# Mutating a minibinder against a Microbacterium aldolase-domain protein

The starting design was a helical minibinder of 85 residues, set against a class II aldolase/adducin N-terminal domain-containing protein from Microbacterium.

Target sequence: MPHPSAPQDRADAAVAQVLIARTREQLCEACATASALPSPAAVSARVDGTDLFVITPDAADLSSVGPSQTSVFGIDGRIVSAPWDRRTAPSSASSEHAGIHRAGAGRSAASCAGRIVHAPTPAAALRAIAEPAGFPPADRAHPGSRTSLPSGKVGETHHITDPHHTRSTQ

Starting binder sequence: SILEEMKRYTKSKNADVRKAAIEATGNYEIATNPKAYLKKLKSIKSLEEAKSNLQLIEQVLAEDPNDKELKKSYKVIKDKVKAMQ

Predicted complex (target, then binder):
């Protein structure tokens, strides 16, 4: 007698949960390593092999968002998982991002101030949504550095060097 | 393999991700190879991991109380948690 699919369904659901967890972490890691993020913004990533995507909450500072604050939606716009952190509301941009993921134009999307972009990765989407302001301003070439320049002068890295440099050396 | 990838997330720096991955990995193993799951439980050395698996087994047994292989796993992990405390 054929056996029911409940164990298979449980295994399939478990695989999806791992792929979701991976996507939650990768999304937050991209936010934490991005520079010069516009604020406020949202970024999302498709969960590989599924009709789901993960999206960051409405947050003034995406660089501090953790996986427990992300939410999971279907590309049909239906919420599948609220944030694990009970004080975090699901993203208000979810419907707009669902449209991008449903269209299949890229595997990641980012939105800010009424704009939405798509890209192959969350990092690329974050770079793209940051660019409309002409960032960075005029560039000063710096050999071996792509700059990151703070204005100014120096951003030299070596706080260690600078304070120590003014200390005596005998 | 998907199981190896699942196991990487049980070591995540984020505690909520670790807990979710331990639960997902256990559900997968219970469903696909319950005898291997029992063998894994015997080798667990971490109290955190042992407690997470005990909680998971209790949840699955609540939904399927007649699963005899999982009842063996329940006894093993329950005894292991007690011995570690």
């Amino acid at each position: 007698m054929p056996h029911p699919s409940a164990p298979q369904d449980r295994a399939d659901a478990a695989v999806a949960q791992v792929l979701i967890a991976r996507t939650r972490e990768q999304l937050c890691e991209a936010c934490a390593t991005a520079s010069a993020l516009p604020s406020p913004a949202a970024v999302s990533a498709r969960v590989d092999g599924t009709d789901l995507f993960v999206i960051t909450p409405d947050a003034a500072d995406l660089s501090s968002v953790g996986p427990s604050q992300t939410s999971v939606f279907g590309i049909d716009g239906r919420i599948v998982s609220a944030p694990w952190d009970r004080r975090t509301a699901p993203s208000s941009a979810s419907s707009e991002h669902a449209g991008i993921h449903r269209a299949g134009a890229g595997r990641s999307a980012a939105s800010c101030a009424g704009r939405i972009v798509h890209a192959p990765t969350p990092a690329a989407a974050l770079r793209a949504i940051a660019e409309p302001a002409g960032f960075p301003p005029a560039d000063r070439a710096h050999p071996g550095s792509r700059t990151s320049l703070p204005s100014g002068k120096v951003g030299e890295t070596h706080h260690i060097t600078d304070p120590h440099h003014t200390r005596s050396t005998q | 393999s998907i199981l190896e990838e699942m196991k990487r997330y049980t070591k995540s720096k984020n505690a909520d991700v670790r807990k979710a991955a331990i639960e997902a990995t256990g559900n997968y193993e219970i469903a696909t190879n319950p005898k291997a799951y029992l063998k894994k439980l015997k080798s667990i050395k971490s109290l955190e991991e042992a407690k997470s698996n005990l909680q998971l087994i209790e949840q699955v047994l609540a939904e399927d109380p007649n699963d005899k292989e999982l009842k063996k796993s329940y006894k093993v992990i329950k005894d292991k948690v007690k011995a570690m405390q």

The binder's first two helices lay along a target helix. From helix 1, Ile2 and Met6 covered a nonpolar patch around target Val15, Glu5 formed a salt bridge with target Arg22, and Tyr9 rested on target Arg22 and Glu25. In the following loop, Ser12 hydrogen-bonded to target Glu25 and Asn14 met target Pro67. Helix 2 ran from target Trp84, contacted by Asp16 and Ala20, to target Ala11, contacted by Tyr28 and Ala31.

All the complexes were modeled, so structures and binding outcomes alike are predictions rather than measurements. Each design was made from the best one so far, the baseline, and compared with it.

## 1. V17Y

The takeaway for V17Y was that predicted binding deteriorated. Binder Val17, early in helix 2, had nestled against target Glu25 and Pro67, and with tyrosine there the binder had no reliable placement. A long ring ending in a hydroxyl may have been hard to accommodate where a compact nonpolar group had sat. Valine stayed.

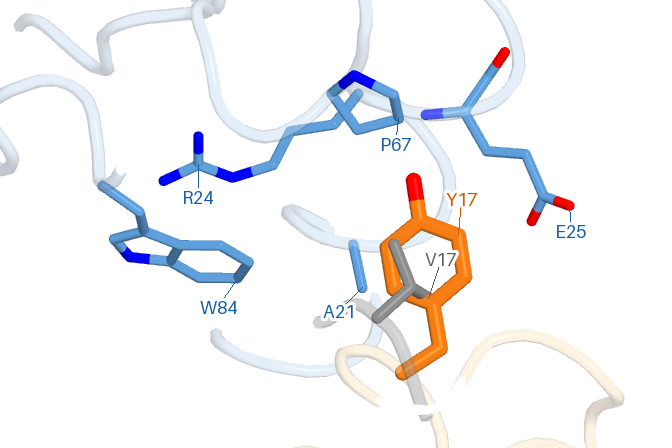
V17Y near target Ala21, Glu25, Pro67 and Trp84, with the old side chain in gray, the new one in orange and target residues in blue. Each close-up shows one of several predicted models, with close polar atoms joined by dashes; the description keeps to bonds found in a majority of the models.

## 2. M6Y+V17Y

With M6Y+V17Y, the binder was predicted to hold the target less tightly. In helix 1, the flexible Met6 had fitted against target Ala14, Val15 and Val18, while the double mutant gave no dependable bound arrangement. Since V17Y was already unfavorable alone, the effect of the rigid ring at position 6 remained unknown. Neither mutation was kept.

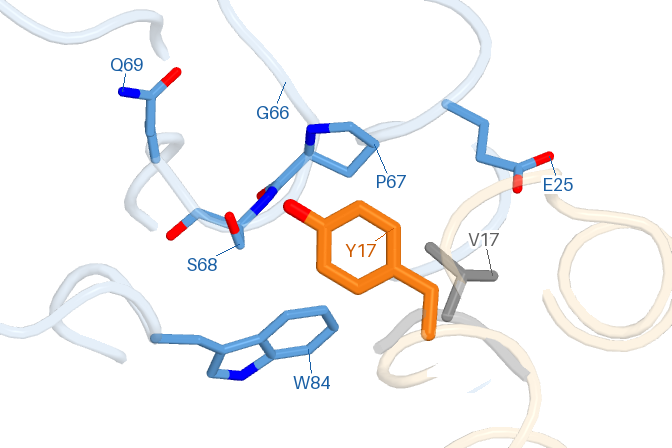
V17Y, with the variant laid onto the earlier design's pose, near target Glu25, Pro67, Ser68 and Trp84.

## 3. D16E+S73I

The expected effect of D16E+S73I on affinity was detrimental. Binder Asp16, in helix 2, had leaned on target Trp84, whereas Ser73, in helix 5, had made no lasting contact with the target. The new complex was too uncertain to interpret. Lengthening the acid at the interface was the more obvious suspect, but the two mutations were not separated, and both were dropped.

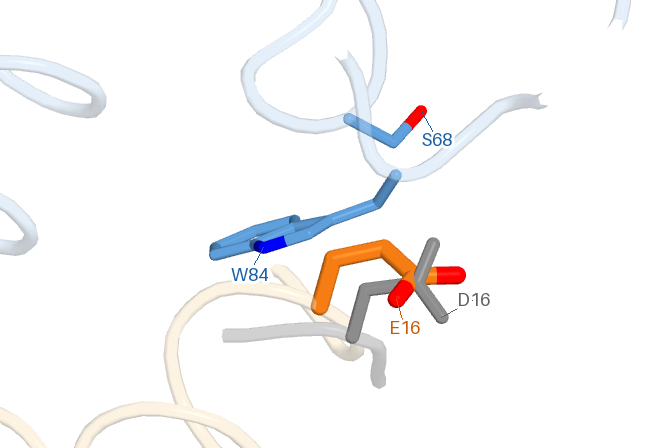
D16E beside target Ser68 and Trp84.

## 4. N14D

The effect of N14D on computed binding was neutral. Aspartate lay against target Pro67 just as asparagine had from this binder loop position. The two side chains have nearly the same shape, which suggested that this contact was indifferent to the added negative charge. The baseline did not change.

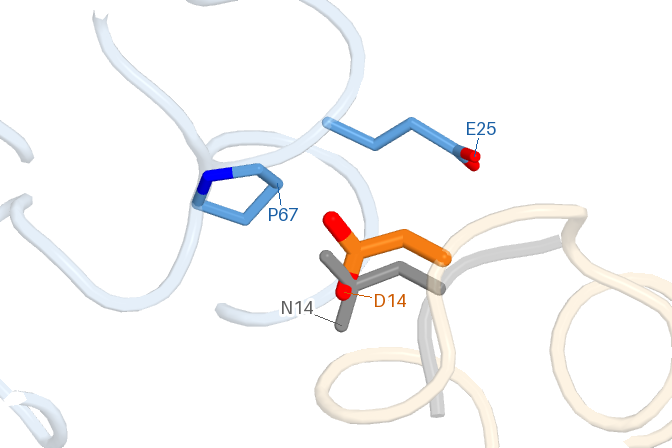
N14D beside target Glu25 and Pro67.

## 5. D16F

What happened to predicted binding with D16F was that it went down. Binder Asp16 had contacted target Trp84, and a phenyl ring can in principle stack with tryptophan, but the model could not settle on a position for the mutant. Stacking needs the right distance and angle, which this site perhaps did not offer. Aspartate was retained.

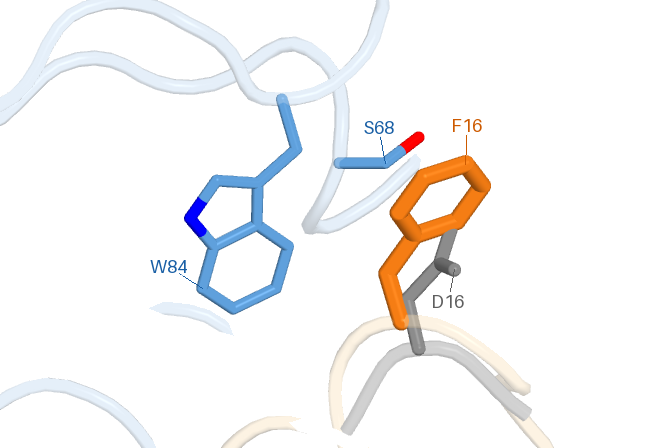
D16F with target Ser68 and Trp84.

## 6. D16L

When it came to D16L, modeled binding to the target got worse. No trustworthy arrangement replaced the contact between binder Asp16 and target Trp84, and the mutation was discarded. Glutamate, phenylalanine and leucine are all larger than aspartate, so space may have been limited. Aspartate also tends to stabilize the first turn of a helix, another possible reason it suited this position.

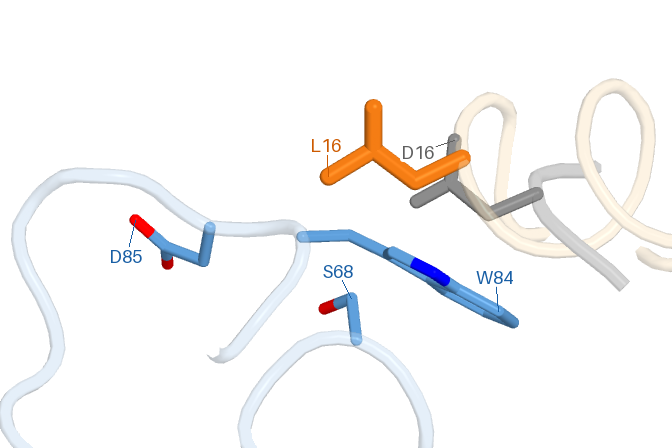
D16L near target Ser68, Trp84 and Asp85.

## 7. V17A+Y28E

For V17A+Y28E, the takeaway was a decline in predicted binding. Both mutations fell in binder helix 2, where Val17 had met target Glu25 and Pro67, and Tyr28 had covered target Ala11 and Val15. The mutant's placement was uncertain. Alanine removed nonpolar surface and glutamate brought charge toward a nonpolar patch, so either could have been responsible. The starting design remained the baseline.

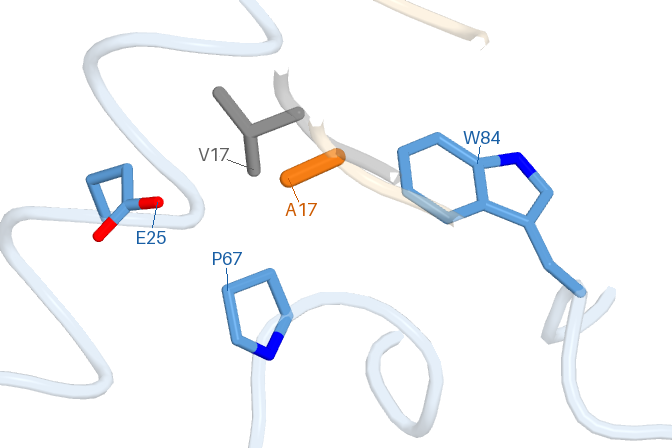
V17A among target Glu25, Pro67 and Trp84.

## 8. E5D+V17F

With E5D+V17F, the binder appeared in the model to bind about as tightly as before. In helix 1, the shorter Asp5 kept the salt bridge to target Arg22 but lost the packing against it. Phe17 lay against target Ala21 and Trp84, where valine had contacted Glu25 and Pro67.

Elsewhere, binder Ile2 reached target Val18, Tyr9 reached target Ala21, and Arg8 formed a salt bridge with target Glu25. The binder loop, however, lost the Ser12 hydrogen bond and the Asn14 contact. Gains and losses apparently balanced, and the pair was not carried forward. Because phenylalanine was tolerated here, bulk alone seemed an incomplete explanation for V17Y.

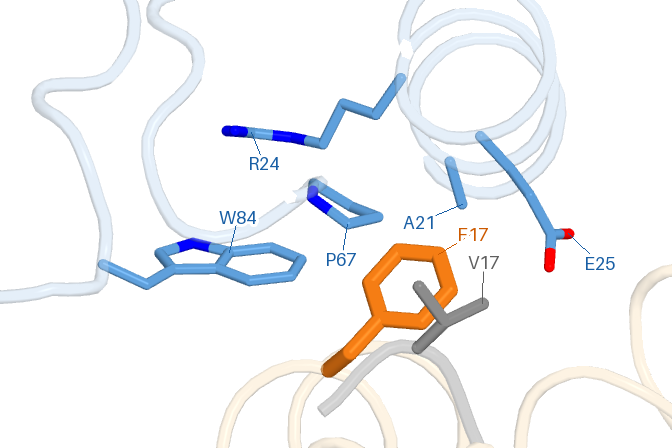
V17F among target Ala21, Glu25, Pro67 and Trp84.

## 9. N14Y

The predicted effect of N14Y on affinity was strongly beneficial. Binder Asn14 had reached only target Pro67. Tyrosine kept that contact, spread onto target Glu25 and Glu29, and hydrogen-bonded to Glu29. Its binder neighbor Lys13 also gained a salt bridge to Glu29.

Tyrosine can lay its ring on the carbon portion of a glutamate while offering its hydroxyl to the carboxylate, which probably explained its fit to this acidic patch. This design became the baseline.

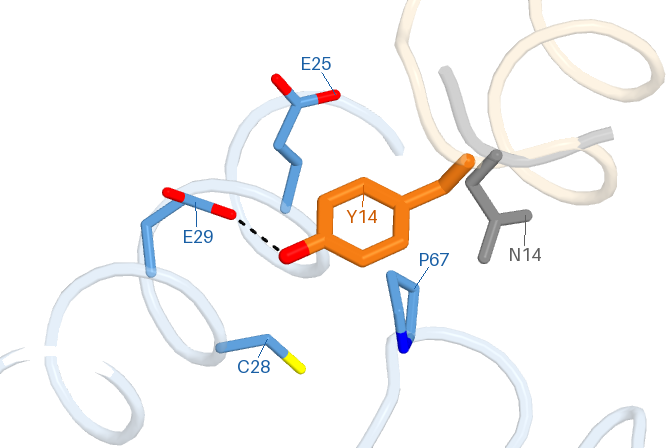
N14Y with target Glu25, Cys28, Glu29 and Pro67.

## 10. Y14I

The effect of Y14I on modeled binding was severely detrimental. Binder Tyr14 had engaged target Glu25, Glu29 and Pro67, but the isoleucine variant found no well-defined seat. Isoleucine is shorter, branches near the backbone and has no side-chain hydrogen-bond donor, so nonpolar character alone seemed insufficient in this loop. Tyrosine stayed.

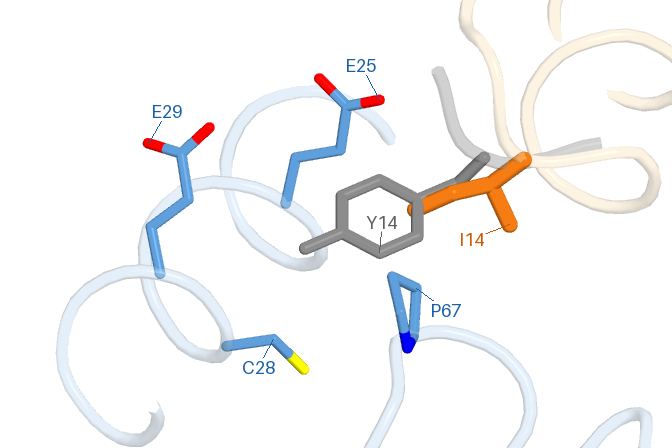
Y14I near target Glu25, Cys28, Glu29 and Pro67.

## 11. A24L

What happened with A24L was that predicted binding fell sharply. In the baseline, binder Ala24 sat in the middle of helix 2, directly against target Ala14. With leucine, no credible complex emerged. The helices probably approached too closely there to admit a larger side chain, even a nonpolar one, and the mutation was set aside.

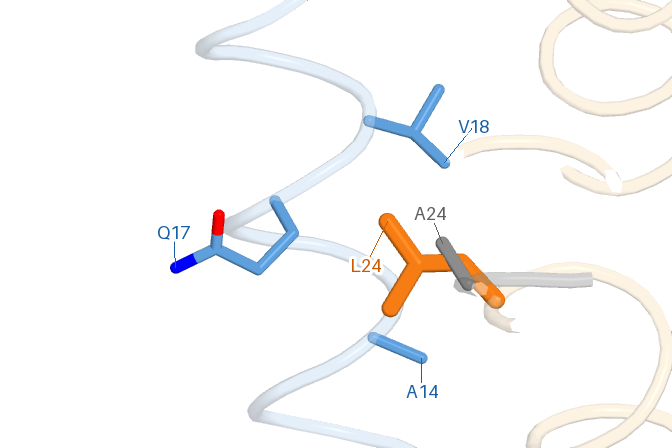
A24L facing target Ala14, Gln17 and Val18.

## 12. V60L+D79K

As for V60L+D79K, computed binding to the target got better. Binder Val60, in helix 4, had only grazed target Arg10, and Leu60 made no persistent target contact. Position 79, in helix 5, had none before or after its charge was reversed. The contacts did not explain the gain, and neither mutation could be credited alone. Both entered the baseline alongside N14Y.

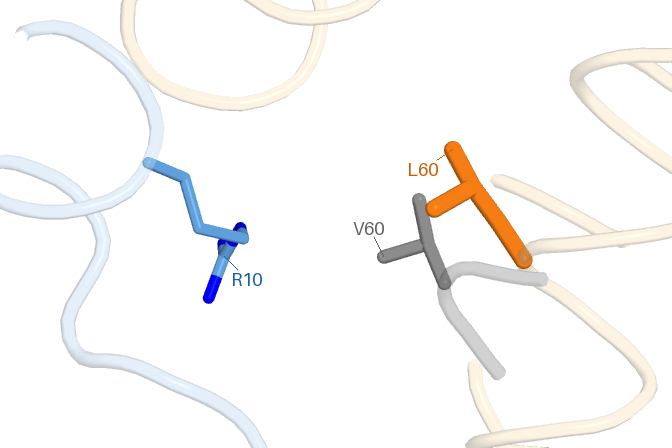
V60L with target Arg10.

## 13. Y14N+A24V

The takeaway for Y14N+A24V was that expected binding deteriorated greatly. Returning the binder loop to asparagine removed the ring and hydroxyl that had engaged the target's acidic patch, while valine added bulk opposite target Ala14. The binder could no longer be placed with any certainty. Undoing N14Y might have been enough to cause the loss, so valine's share was unclear. The baseline stood.

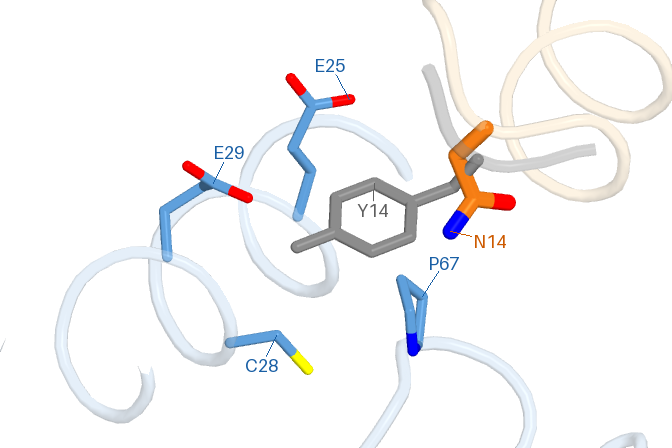
Y14N, with the variant laid onto the earlier design's pose, near target Glu25, Cys28, Glu29 and Pro67.

## 14. A24G

With A24G, the binder was predicted to grip the target more tightly. Where binder Ala24 had pressed on target Ala14, glycine only brushed target Ala14, Gln17 and Val18. Binder Val17 gained a contact with target Ala21, and Met6 lost its contact with target Ala14.

Glycine usually costs a helix some stability, but removing the methyl group may have let the two surfaces settle together more comfortably. That reading agreed with the result for leucine. A24G joined the baseline.

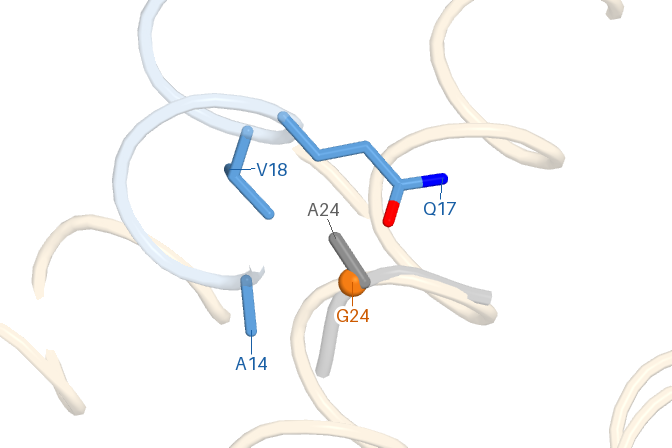
A24G opposite target Ala14, Gln17 and Val18.

## 15. G24D

The computed effect of G24D on affinity was highly detrimental. The light contacts of binder Gly24 with target Ala14, Gln17 and Val18 gave way to an unresolved binding arrangement. Aspartate likely crowded this narrow spot, and burying its charge beside nonpolar residues would have added a further cost. Glycine was kept.

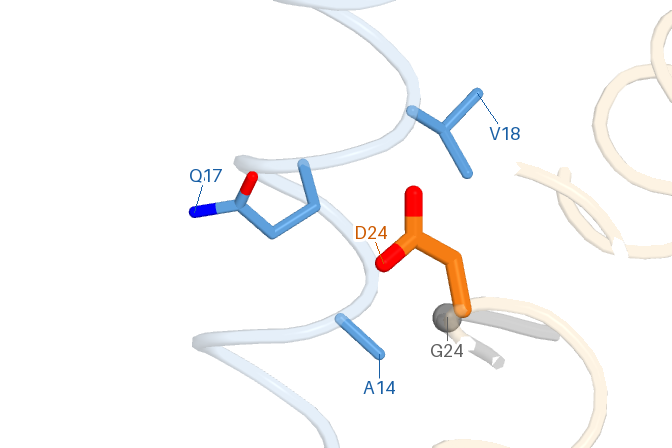
G24D facing target Ala14, Gln17 and Val18.

## 16. E23S

The effect of E23S on predicted binding was essentially neutral. Binder Glu23, in helix 2, had scarcely reached target Gln17. Serine hydrogen-bonded to that residue, and binder Ala20 added a backbone hydrogen bond to it. New hydrogen bonds often just replace those made with water, which may be why these brought no clear benefit. The mutation was not adopted.

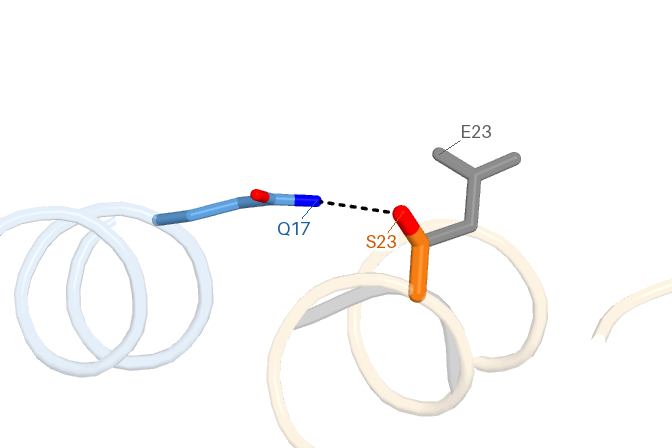
E23S beside target Gln17.

## The final design and what the target wants

The best design overall was design 14, which carried N14Y+A24G+V60L+D79K. It had a confidently modeled interface and was predicted to bind far better than the start.

Final binder sequence: SILEEMKRYTKSKYADVRKAAIEGTGNYEIATNPKAYLKKLKSIKSLEEAKSNLQLIEQLLAEDPNDKELKKSYKVIKKKVKAMQ

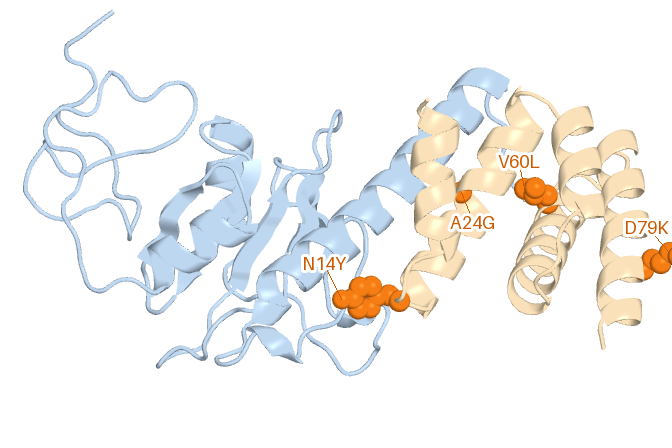
The whole final complex, with the target in pale blue, the binder in pale orange and the side chains that differ from the start as orange spheres.

Above all, the predictions favored tyrosine at binder position 14, where it could cover target Glu25, Glu29 and Pro67 and hydrogen-bond to Glu29, with binder Lys13 pairing with the same acid. Along binder helix 2, they favored a short aspartate at 16 beside target Trp84, a nonpolar valine at 17 against target Ala21, Glu25 and Pro67, and glycine at 24 opposite target Ala14. Binder Leu60 and Lys79 were favored as a pair, without steady target contacts.

The rest of the modeled interface was less thoroughly tested. Binder Ile2, Met6 and Tyr28 supplied nonpolar surface for target Ala11, Val15 and Val18, while the small Ala20 met target Trp84 and Ala31 met target Arg10 and Ala11. Binder Glu5, Tyr9 and Ser12 offered an acid, a ring and a hydroxyl to target Arg22 and Glu25.

The predictions argued against giving up the binder's Tyr14, adding bulk or charge at 24, placing large nonpolar residues at 16, or putting tyrosine at 17. They favored a binder that reached out to the target's acidic patch and left room where the helices came closest.